Side-chain recognition in a minibinder for a perlucin-like protein

The target is a perlucin-like protein from Palaemonidae.

Target sequence: MKVTLAITSLLVYFTACLHPAFPQSQDCQFPYQLVEDLCILIYPRERGSWFEMRLFCAEQSMGGNLVKITTPSQLSALQEAIQESGKNETHYWIAATDEGQEGLWRYTDGTDVPMGPFFWRYECSEGYPLRPLHDSNANCAALDQETHYHLADFNCQGNVGSIPFSPICQNNPY

Starting minibinder: MFSEEEKEFMKEVVKEAFEERGIPSDPFIEKLFSDENQGNEEEQIREYLKKKGFSEEEIDEFIEELIDLVFKKRRERRAQ

Predicted structure:
Amino acid sequence: MKVTLAITSLLVYFTACLHPAFPQSQDCQFPYQLVEDLCILIYPRERGSWFEMRLFCAEQSMGGNLVKITTPSQLSALQEAIQESGKNETHYWIAATDEGQEGLWRYTDGTDVPMGPFFWRYECSEGYPLRPLHDSNANCAALDQETHYHLADFNCQGNVGSIPFSPICQNNPY
Amino acid sequence: MFSEEEKEFMKEVVKEAFEERGIPSDPFIEKLFSDENQGNEEEQIREYLKKKGFSEEEIDEFIEELIDLVFKKRRERRAQ
Repeated sequence: MKVTLAITSLLVYFTACLHPAFPQSQDCQFPYQLVEDLCILIYPRERGSWFEMRLFCAEQSMGGNLVKITTPSQLSALQEAIQESGKNETHYWIAATDEGQEGLWRYTDGTDVPMGPFFWRYECSEGYPLRPLHDSNANCAALDQETHYHLADFNCQGNVGSIPFSPICQNNPY
Repeated sequence: MFSEEEKEFMKEVVKEAFEERGIPSDPFIEKLFSDENQGNEEEQIREYLKKKGFSEEEIDEFIEELIDLVFKKRRERRAQ
């Protein structure tokens, strides 16, 4: 749910605490919307491989890359934005891969992807914490539609299973 | 910030979307993509349509269709 600013007078100041407005460093350019500190576009109508979706984000004149998620607040806000908008029928690629070194997950700018069960899919039935599998066929990361949009590793072609893969593009710099 | 080429592209697309609905828009579109405007284009479009009497559901649909049109037109330009 987006925070709505409803301030019209000084007397409304005290009654507006139910809808707090945080200072924003900048507004996002259409069609990007602010989610936490990210200018993002959730676009389920475009579907394809990780490479195709990265190219989709980068080739738009409005600029962008697949989203980079580095904090719990960013992940939680994206999960909420996907659910609240009803755009929850696809997986969503993010800017993370281990193509450069198997098992070493990095964003496309070279920074490390956060590890652990807050970010990555975890299954108690496995008897140990889930990590990205070090599988040479699962080298791209997405927000997994089937686990409330936690990170999971997938084949970069995005053609396994019945759920397609769409982009979340980010306009603001990494 | 939109480059000048990007501003002209966006003006054309938004104008087409408004014209499909019979909404006069030239002064609004010029202001929306002027150098003085520093973002918030979606919010400004929503407020403009609200003043024209559209419901929130109609405005939501318009915004989604506009986004689709932007990307459709981008693909057409690359294919030429």

All structures and outcomes here are model-based predictions, and none has been tested in an experiment.

The first variant combines Gly39Lys, Glu64Asp and Phe71Tyr. In the starting binder, loop residue Gly39 grazes target Cys28. On helix 4, Glu64 forms a salt bridge with target Lys87, and Phe71 rests against target Leu41, Tyr43, Phe56 and Gln60. The model expects binding to fall, so the starting design remains the incumbent, the best so far. Lys39 finds no steady partner, the shorter Asp64 hardly reaches Lys87, and Tyr71 keeps only Leu41 and Phe56. The lost salt bridge and a hydroxyl on a largely nonpolar patch may both contribute.

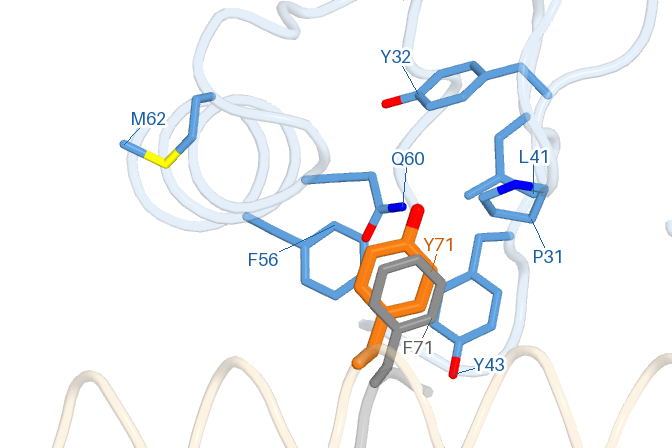
Phe71Tyr near target Leu41, Tyr43, Phe56 and Gln60, with the old side chain gray, the new one orange and target residues blue. Each close-up shows one of several predicted models, with close polar atoms joined by dashes; the discussion ignores those that don't recur across predictions.

The next variant pairs Glu42Asp with Ile67Thr. Glu42, on helix 3, lies against target Phe30 and hydrogen-bonds to Gln33, while Ile67, on helix 4, touches target Phe30, Pro31 and Tyr43. The pair is predicted to stabilize the complex and is carried forward. Asp42 keeps the bond to Gln33, and Thr67 keeps Pro31 and Tyr43. Both leave Phe30, which gains binder Ile63 as a neighbor but loses packing from Met10 and Glu41. Smaller side chains may let the helices settle differently, though neither swap can be credited alone.

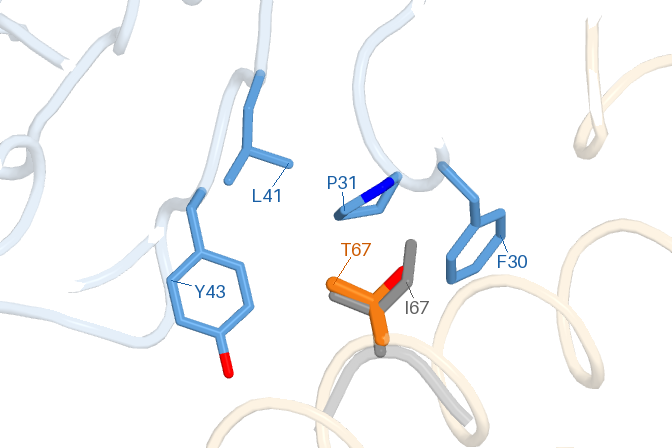
Ile67Thr beside target Phe30, Pro31, Leu41 and Tyr43.

Met1Glu, Arg75Asn and Arg78Tyr alter both ends of the binder. Met1 makes a backbone hydrogen bond to target Gln29, and the two helix 4 arginines form salt bridges with target Glu46 and Glu59, respectively. The computed change in binding is a decrease, and the incumbent stays. Glu1 preserves the backbone bond, but Asn75 and Tyr78 make no lasting contact, and binder Arg74 loses its bond to the backbone of target Gln60. Removing both charge pairs probably loosens this end of the helix.

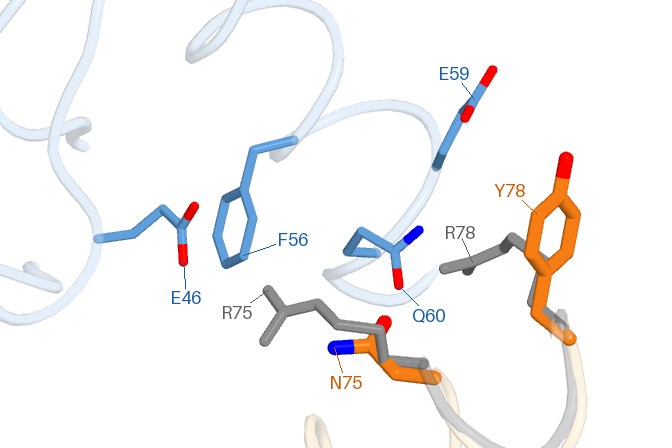
Arg75Asn and Arg78Tyr near target Glu46, Phe56, Glu59 and Gln60.

Glu41Phe, Asp42His and Arg46Thr all fall on helix 3. Glu41 hydrogen-bonds to the backbone of target Phe30, Asp42 bonds to target Gln33, and Arg46 brushes that same glutamine. In predicted binding, this variant is a step backward from the incumbent and is dropped. Phe41 lies against Phe30, His42 only skims Gln33, and Thr46 has no steady contact. The added aromatic packing apparently does not repay the lost hydrogen bonds.

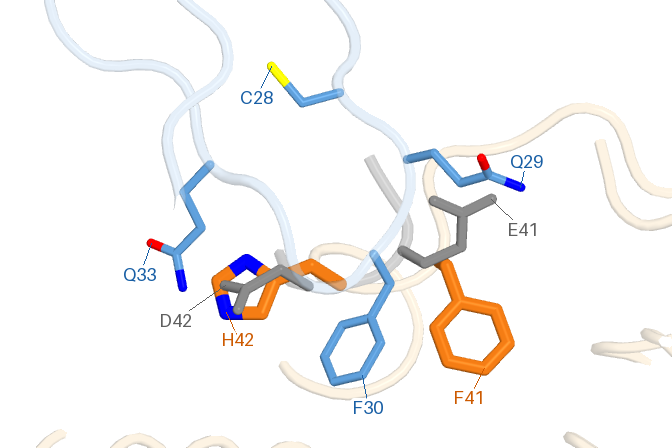
Glu41Phe and Asp42His beside target Cys28, Gln29, Phe30 and Gln33.

Phe2Tyr adds a hydroxyl to a ring in the binder's N-terminal loop that leans on target Gln29. The swap merits attention because it improves modelled binding, and it joins the incumbent. Tyr2 still leans on Gln29. Binder Met1 loses its backbone bond, but Gly39 gains one to target Asp27, and Glu41 now pairs backbone to backbone with target Cys28 and touches Gln29. The benefit seems indirect, arising from a closer fit along this target loop.

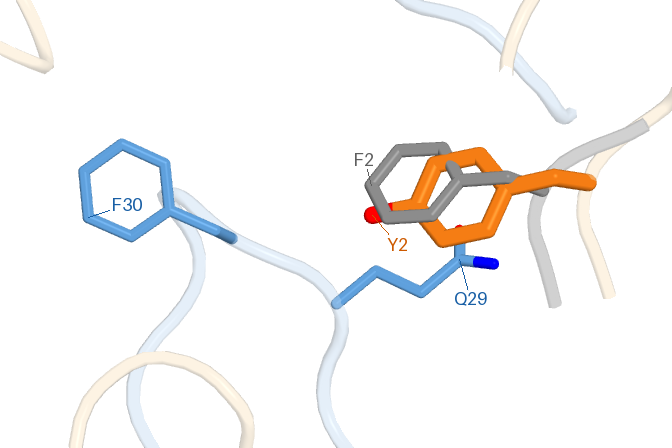
Phe2Tyr beside target Gln29 and Phe30.

The following variant carries Glu41Asp, Leu66Phe and Arg74Val. Glu41 lies along target Cys28, Gln29 and Phe30. On helix 4, Leu66 touches target Phe30, and Arg74 grazes target Gln60 and Ser61. The predicted grip loosens sharply, and the variant is discarded. The model cannot place the binder reliably, so there are no new contacts to interpret. A shortened acid and a bulky ring could both disturb the fit around Phe30, but that is conjecture.

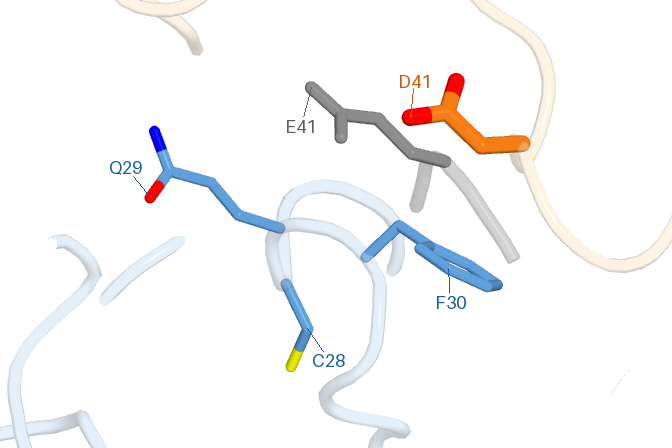
Glu41Asp with target Cys28, Gln29 and Phe30.

Asn40Gln lengthens a loop residue that hydrogen-bonds to the backbone of target Cys28 and touches Leu34. It comes with Glu64Gln, which neutralizes a side chain now barely reaching target Lys87. The model expects weaker binding, leaving the incumbent in place. Gln64 settles against target Arg45, but Gln40 has no steady partner, and the backbone bonds from binder Gly39 and Glu41 to target Asp27 and Cys28 disappear. The extra methylene at position 40 may put a closely fitted loop out of register.

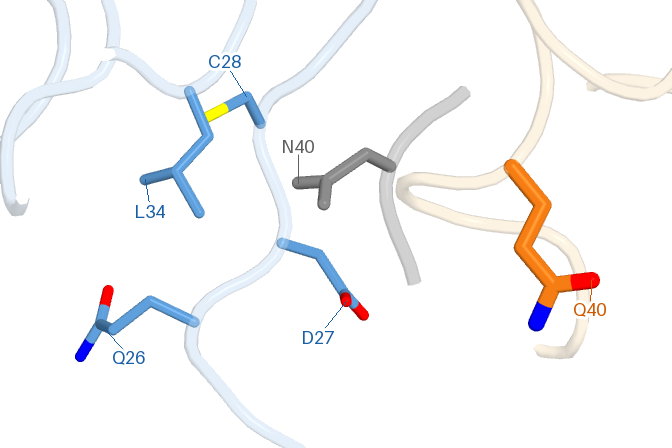
Asn40Gln near target Gln26, Asp27, Cys28 and Leu34.

Asn40Ser, Leu66Gly and Phe71Tyr are tried together. Asn40 holds target Cys28 and Leu34, Leu66 meets target Phe30, and Phe71 spans target Pro31, Leu41, Tyr43, Phe56 and Gln60. The combination is predicted to destabilize the complex severely and is not kept. No dependable binding arrangement emerges. Glycine removes a nonpolar side chain and tends to weaken helices, making it a plausible cause, although the other swaps also alter contact residues.

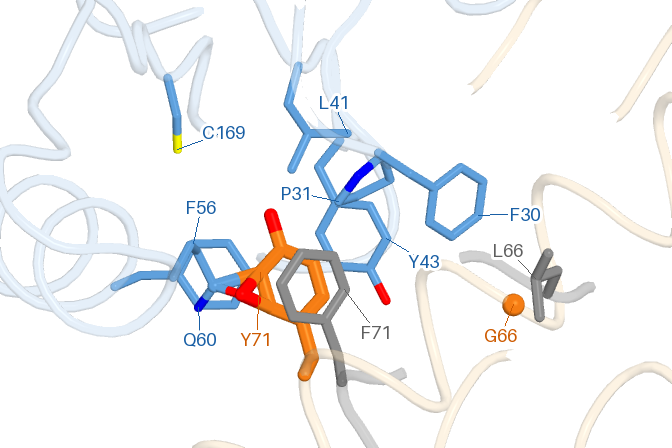
Leu66Gly and Phe71Tyr with target Phe30, Pro31, Leu41, Tyr43, Phe56 and Gln60.

Glu6Tyr replaces a helix 1 residue that only just touches target Ser61. Computed binding shows a large decrease, and the incumbent stands. Tyr6 lies against target Gln29, and binder Glu64 gains a salt bridge with target Arg45, but Gly39, Asn40 and Glu41 lose hydrogen bonds to target Asp27 and Cys28. The new ring seems to win its contact by shifting the binder away from a more valuable set.

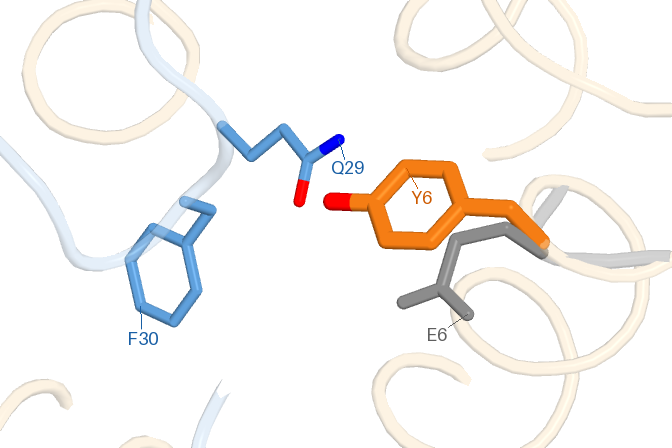
Glu6Tyr near target Gln29 and Phe30, with the old binder laid onto the new pose.

Glu41Asn puts a shorter, neutral side chain on the helix 3 residue that touches target Gln29 and bonds to the backbone at Cys28 and Phe30. For predicted binding, it represents a loss against the incumbent and is set aside. Asn41 makes all the same contacts, and binder Tyr2 even gains a hydrogen bond to the Phe30 backbone. The contacts therefore do not explain the result.

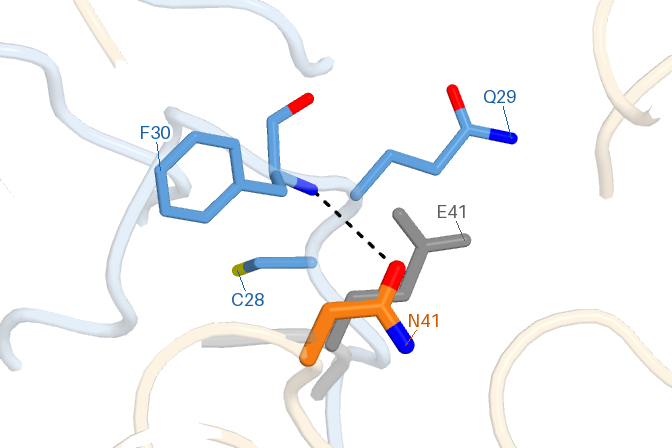
Glu41Asn beside target Cys28, Gln29 and Phe30.

Thr67Tyr and Arg78Glu both lie on helix 4, where Thr67 sits against target Pro31 and Tyr43, and Arg78 at this stage only brushes target Glu59. The pair is notable because it greatly impairs modelled binding, and it is rejected. The binder's placement becomes uncertain. Tyrosine may be too large for a site that accommodates isoleucine or threonine, and Glu78 would bring a negative charge toward another.

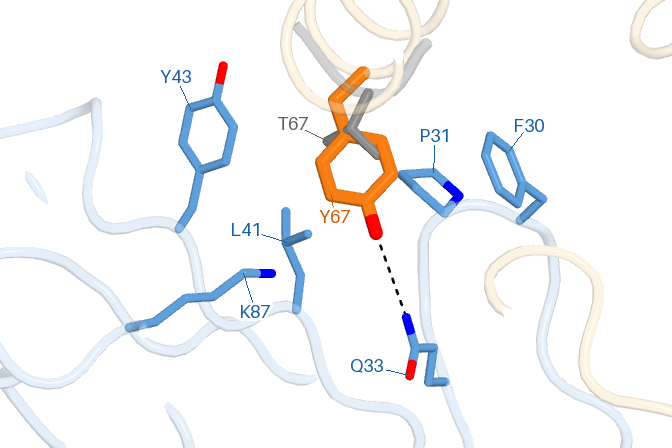
Thr67Tyr among target Phe30, Pro31, Gln33, Leu41, Tyr43 and Lys87.

Asp68Thr is combined with Phe71Tyr. Asp68, on helix 4, hydrogen-bonds to target Tyr43 and forms a salt bridge with Arg45, while Phe71 covers the neighboring patch around target Tyr43 and Phe56. The computed hold on the target slackens greatly, so the incumbent is retained. The model offers no trustworthy arrangement of the complex. Threonine cannot form the salt bridge, but Tyr71 has appeared only in losing variants, so the damage cannot be assigned to position 68.

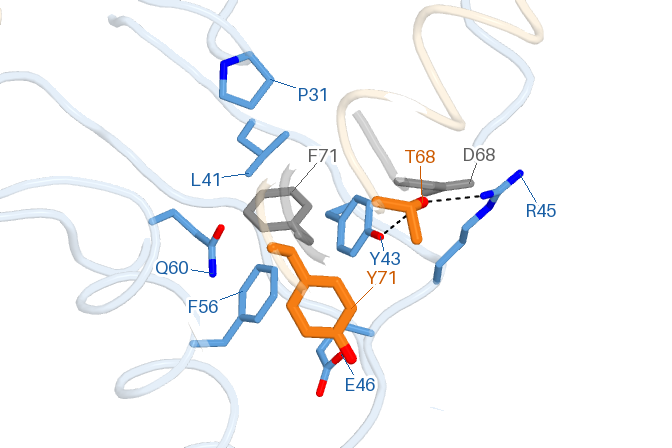
Asp68Thr and Phe71Tyr near target Leu41, Tyr43, Arg45 and Phe56.

Gln38Glu and Asp42Arg come next. Loop residue Gln38 grazes target Asp27, and Asp42 touches and hydrogen-bonds to target Gln33. The model expects binding to rise, and this variant becomes the incumbent. Glu38 remains peripheral. Arg42 keeps contact with Gln33 and reaches the backbone of target Pro31, while binder Gly39 gains a backbone pairing with target Cys28. These hydrogen bonds may outweigh the placement of Arg42 near the like charge of target Lys87.

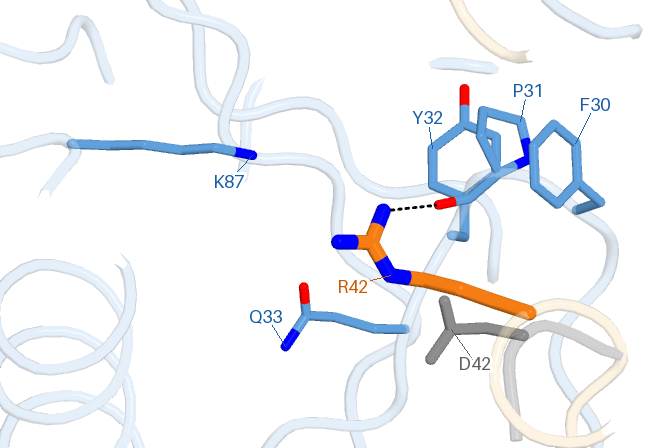
Asp42Arg with target Phe30, Pro31, Tyr32, Gln33 and Lys87.

Tyr2Met and Asp35Glu change two loop residues, of which Tyr2 rests on target Gln29 and Asp35 has no regular partner. The predicted result is a less stable complex, and neither swap is kept. Met2 still touches Gln29 and Glu35 remains free, but binder Gly39 loses its pairing with target Cys28. That loss may matter, though the contacts give only a weak explanation.

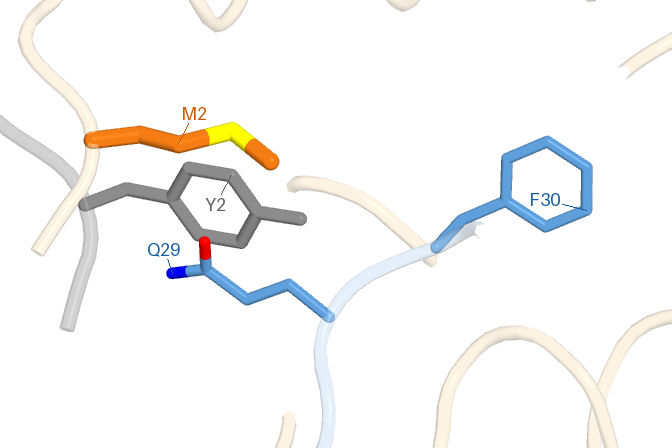
Tyr2Met beside target Gln29 and Phe30.

Arg74Tyr replaces a helix 4 residue that now hydrogen-bonds to the backbone of target Gln60. Modelled binding drops steeply, and the incumbent is unchanged. Tyr74 spreads over target Gln60, Ser61 and Met62 without that bond, and across the interface binder Gly39 and Glu41 lose their backbone pairings with target Cys28. As with Glu6Tyr, accommodating a new ring appears to cost hydrogen bonds elsewhere.

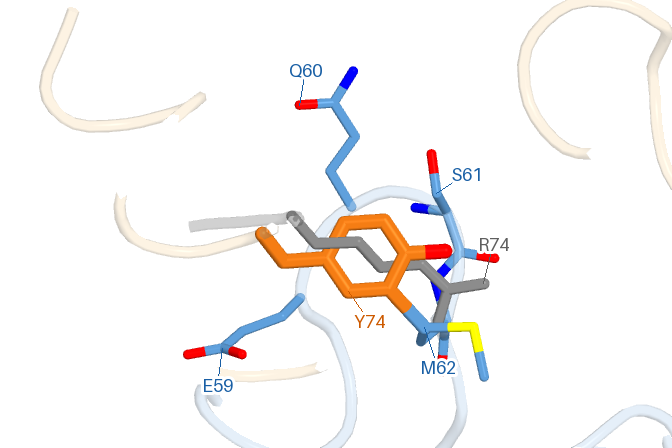
Arg74Tyr near target Glu59, Gln60, Ser61 and Met62.

Another variant combines Arg42Asp, Leu66Met and Phe71Val. Arg42 contacts target Pro31 and Gln33 close to Lys87, Leu66 touches target Phe30, and Phe71 covers the broad patch around target Tyr43 and Phe56. In predicted binding, the variant improves on the incumbent and replaces it. Asp42 rests on Gln33, Met66 keeps Phe30, and Val71 touches just Tyr43 and Phe56. Binder Asn40 packs against target Leu34, while the pairing of Gly39 with target Cys28 is lost. Relief of charge repulsion, a flexible methionine or reduced bulk at position 71 could each help. Since Asp42 was present in an earlier, lower-ranked incumbent, aspartate is not clearly better than arginine on its own.

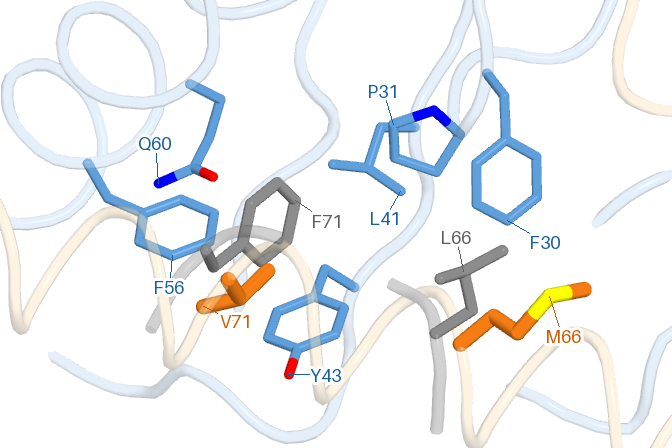
Leu66Met and Phe71Val with target Phe30, Pro31, Leu41, Tyr43, Phe56 and Gln60.

Asp68Val and Arg75Gln remove charges from helix 4. Asp68 engages target Tyr43 and Arg45, and Arg75 pairs with target Glu46. The variant is instructive because computed binding hardly moves, and the incumbent stays. Val68 lies against Arg45, and Gln75 hydrogen-bonds to Glu46. Binder Glu64 takes up a salt bridge with Arg45, and Val70 touches target Pro31. These substitute contacts probably offset the lost ones.

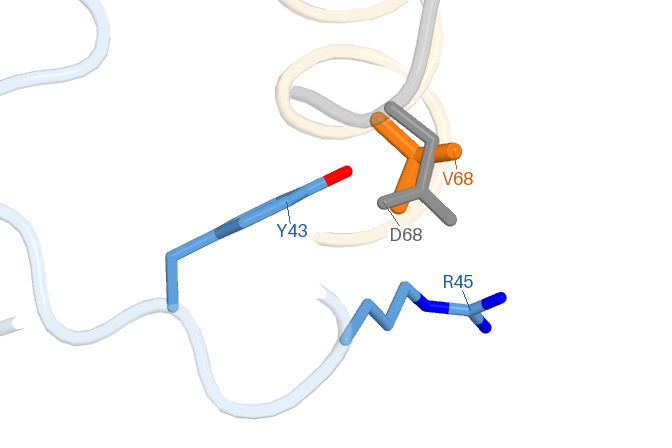
Asp68Val beside target Tyr43 and Arg45.

Tyr2Lys is paired with Arg78Leu. Tyr2 rests on target Gln29, and Arg78 lies against target Glu59 and forms a salt bridge with it. The predicted grip neither tightens nor loosens appreciably, and the swaps are not adopted. Lys2 and Leu78 keep the packing contacts, and binder Val70 again meets target Pro31. Neither the ring nor this salt bridge seems indispensable here.

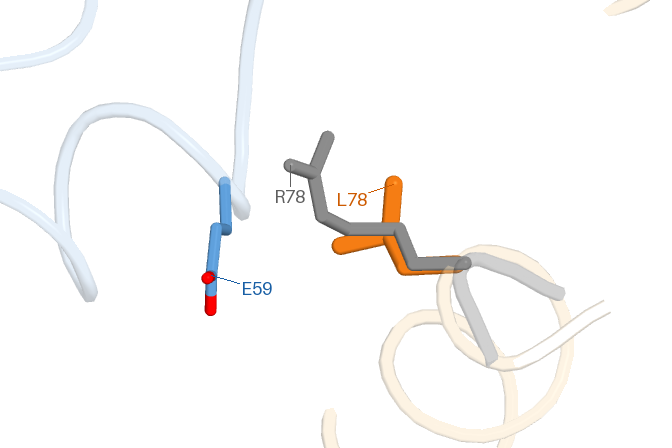
Arg78Leu beside target Glu59.

The best design overall is the incumbent established by Arg42Asp, Leu66Met and Phe71Val. It differs from the start by Phe2Tyr, Gln38Glu, Glu42Asp, Leu66Met, Ile67Thr and Phe71Val. Its predicted binding is far better, and its interface is modelled with confidence.

Final minibinder: MYSEEEKEFMKEVVKEAFEERGIPSDPFIEKLFSDENEGNEDEQIREYLKKKGFSEEEIDEFIEEMTDLVVKKRRERRAQ

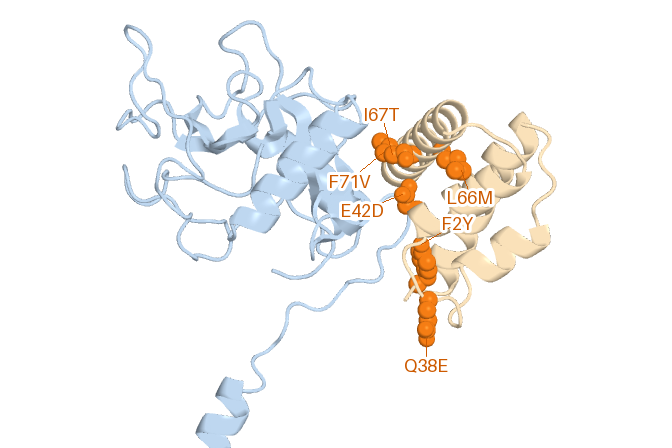
The whole final complex, with the target pale blue, the binder pale orange and side chains that differ from the start shown as orange spheres.

The predictions favor a binder that surrounds target Phe30 with aliphatic side chains, here Met10, Ile45, Ile63, Met66 and Val70. Next to these, compact residues suit the surface: Thr67 against target Pro31 and Tyr43, and Val71 against Tyr43 and Phe56. They also favor hydrogen bonds to the target backbone from Asp27 to Phe30, supplied by binder Gly39, Asn40 and Glu41, with Tyr2 resting on Gln29. Binder position 42 accepts aspartate or arginine beside target Gln33.

Along helix 4, the favored design matches Glu64 with target Lys87, Asp68 with Arg45, Arg75 with Glu46 and Arg78 with Glu59, and uses Arg74 to reach the Gln60 backbone. Some of these charges appear replaceable when another contact takes over. The predictions argue against tyrosine at binder positions 6 and 74 and against asparagine at 41. Less directly, since those swaps came in groups, they discourage tyrosine at 67 or 71, glycine or phenylalanine at 66, replacing Asn40, and removing Arg75 and Arg78 together.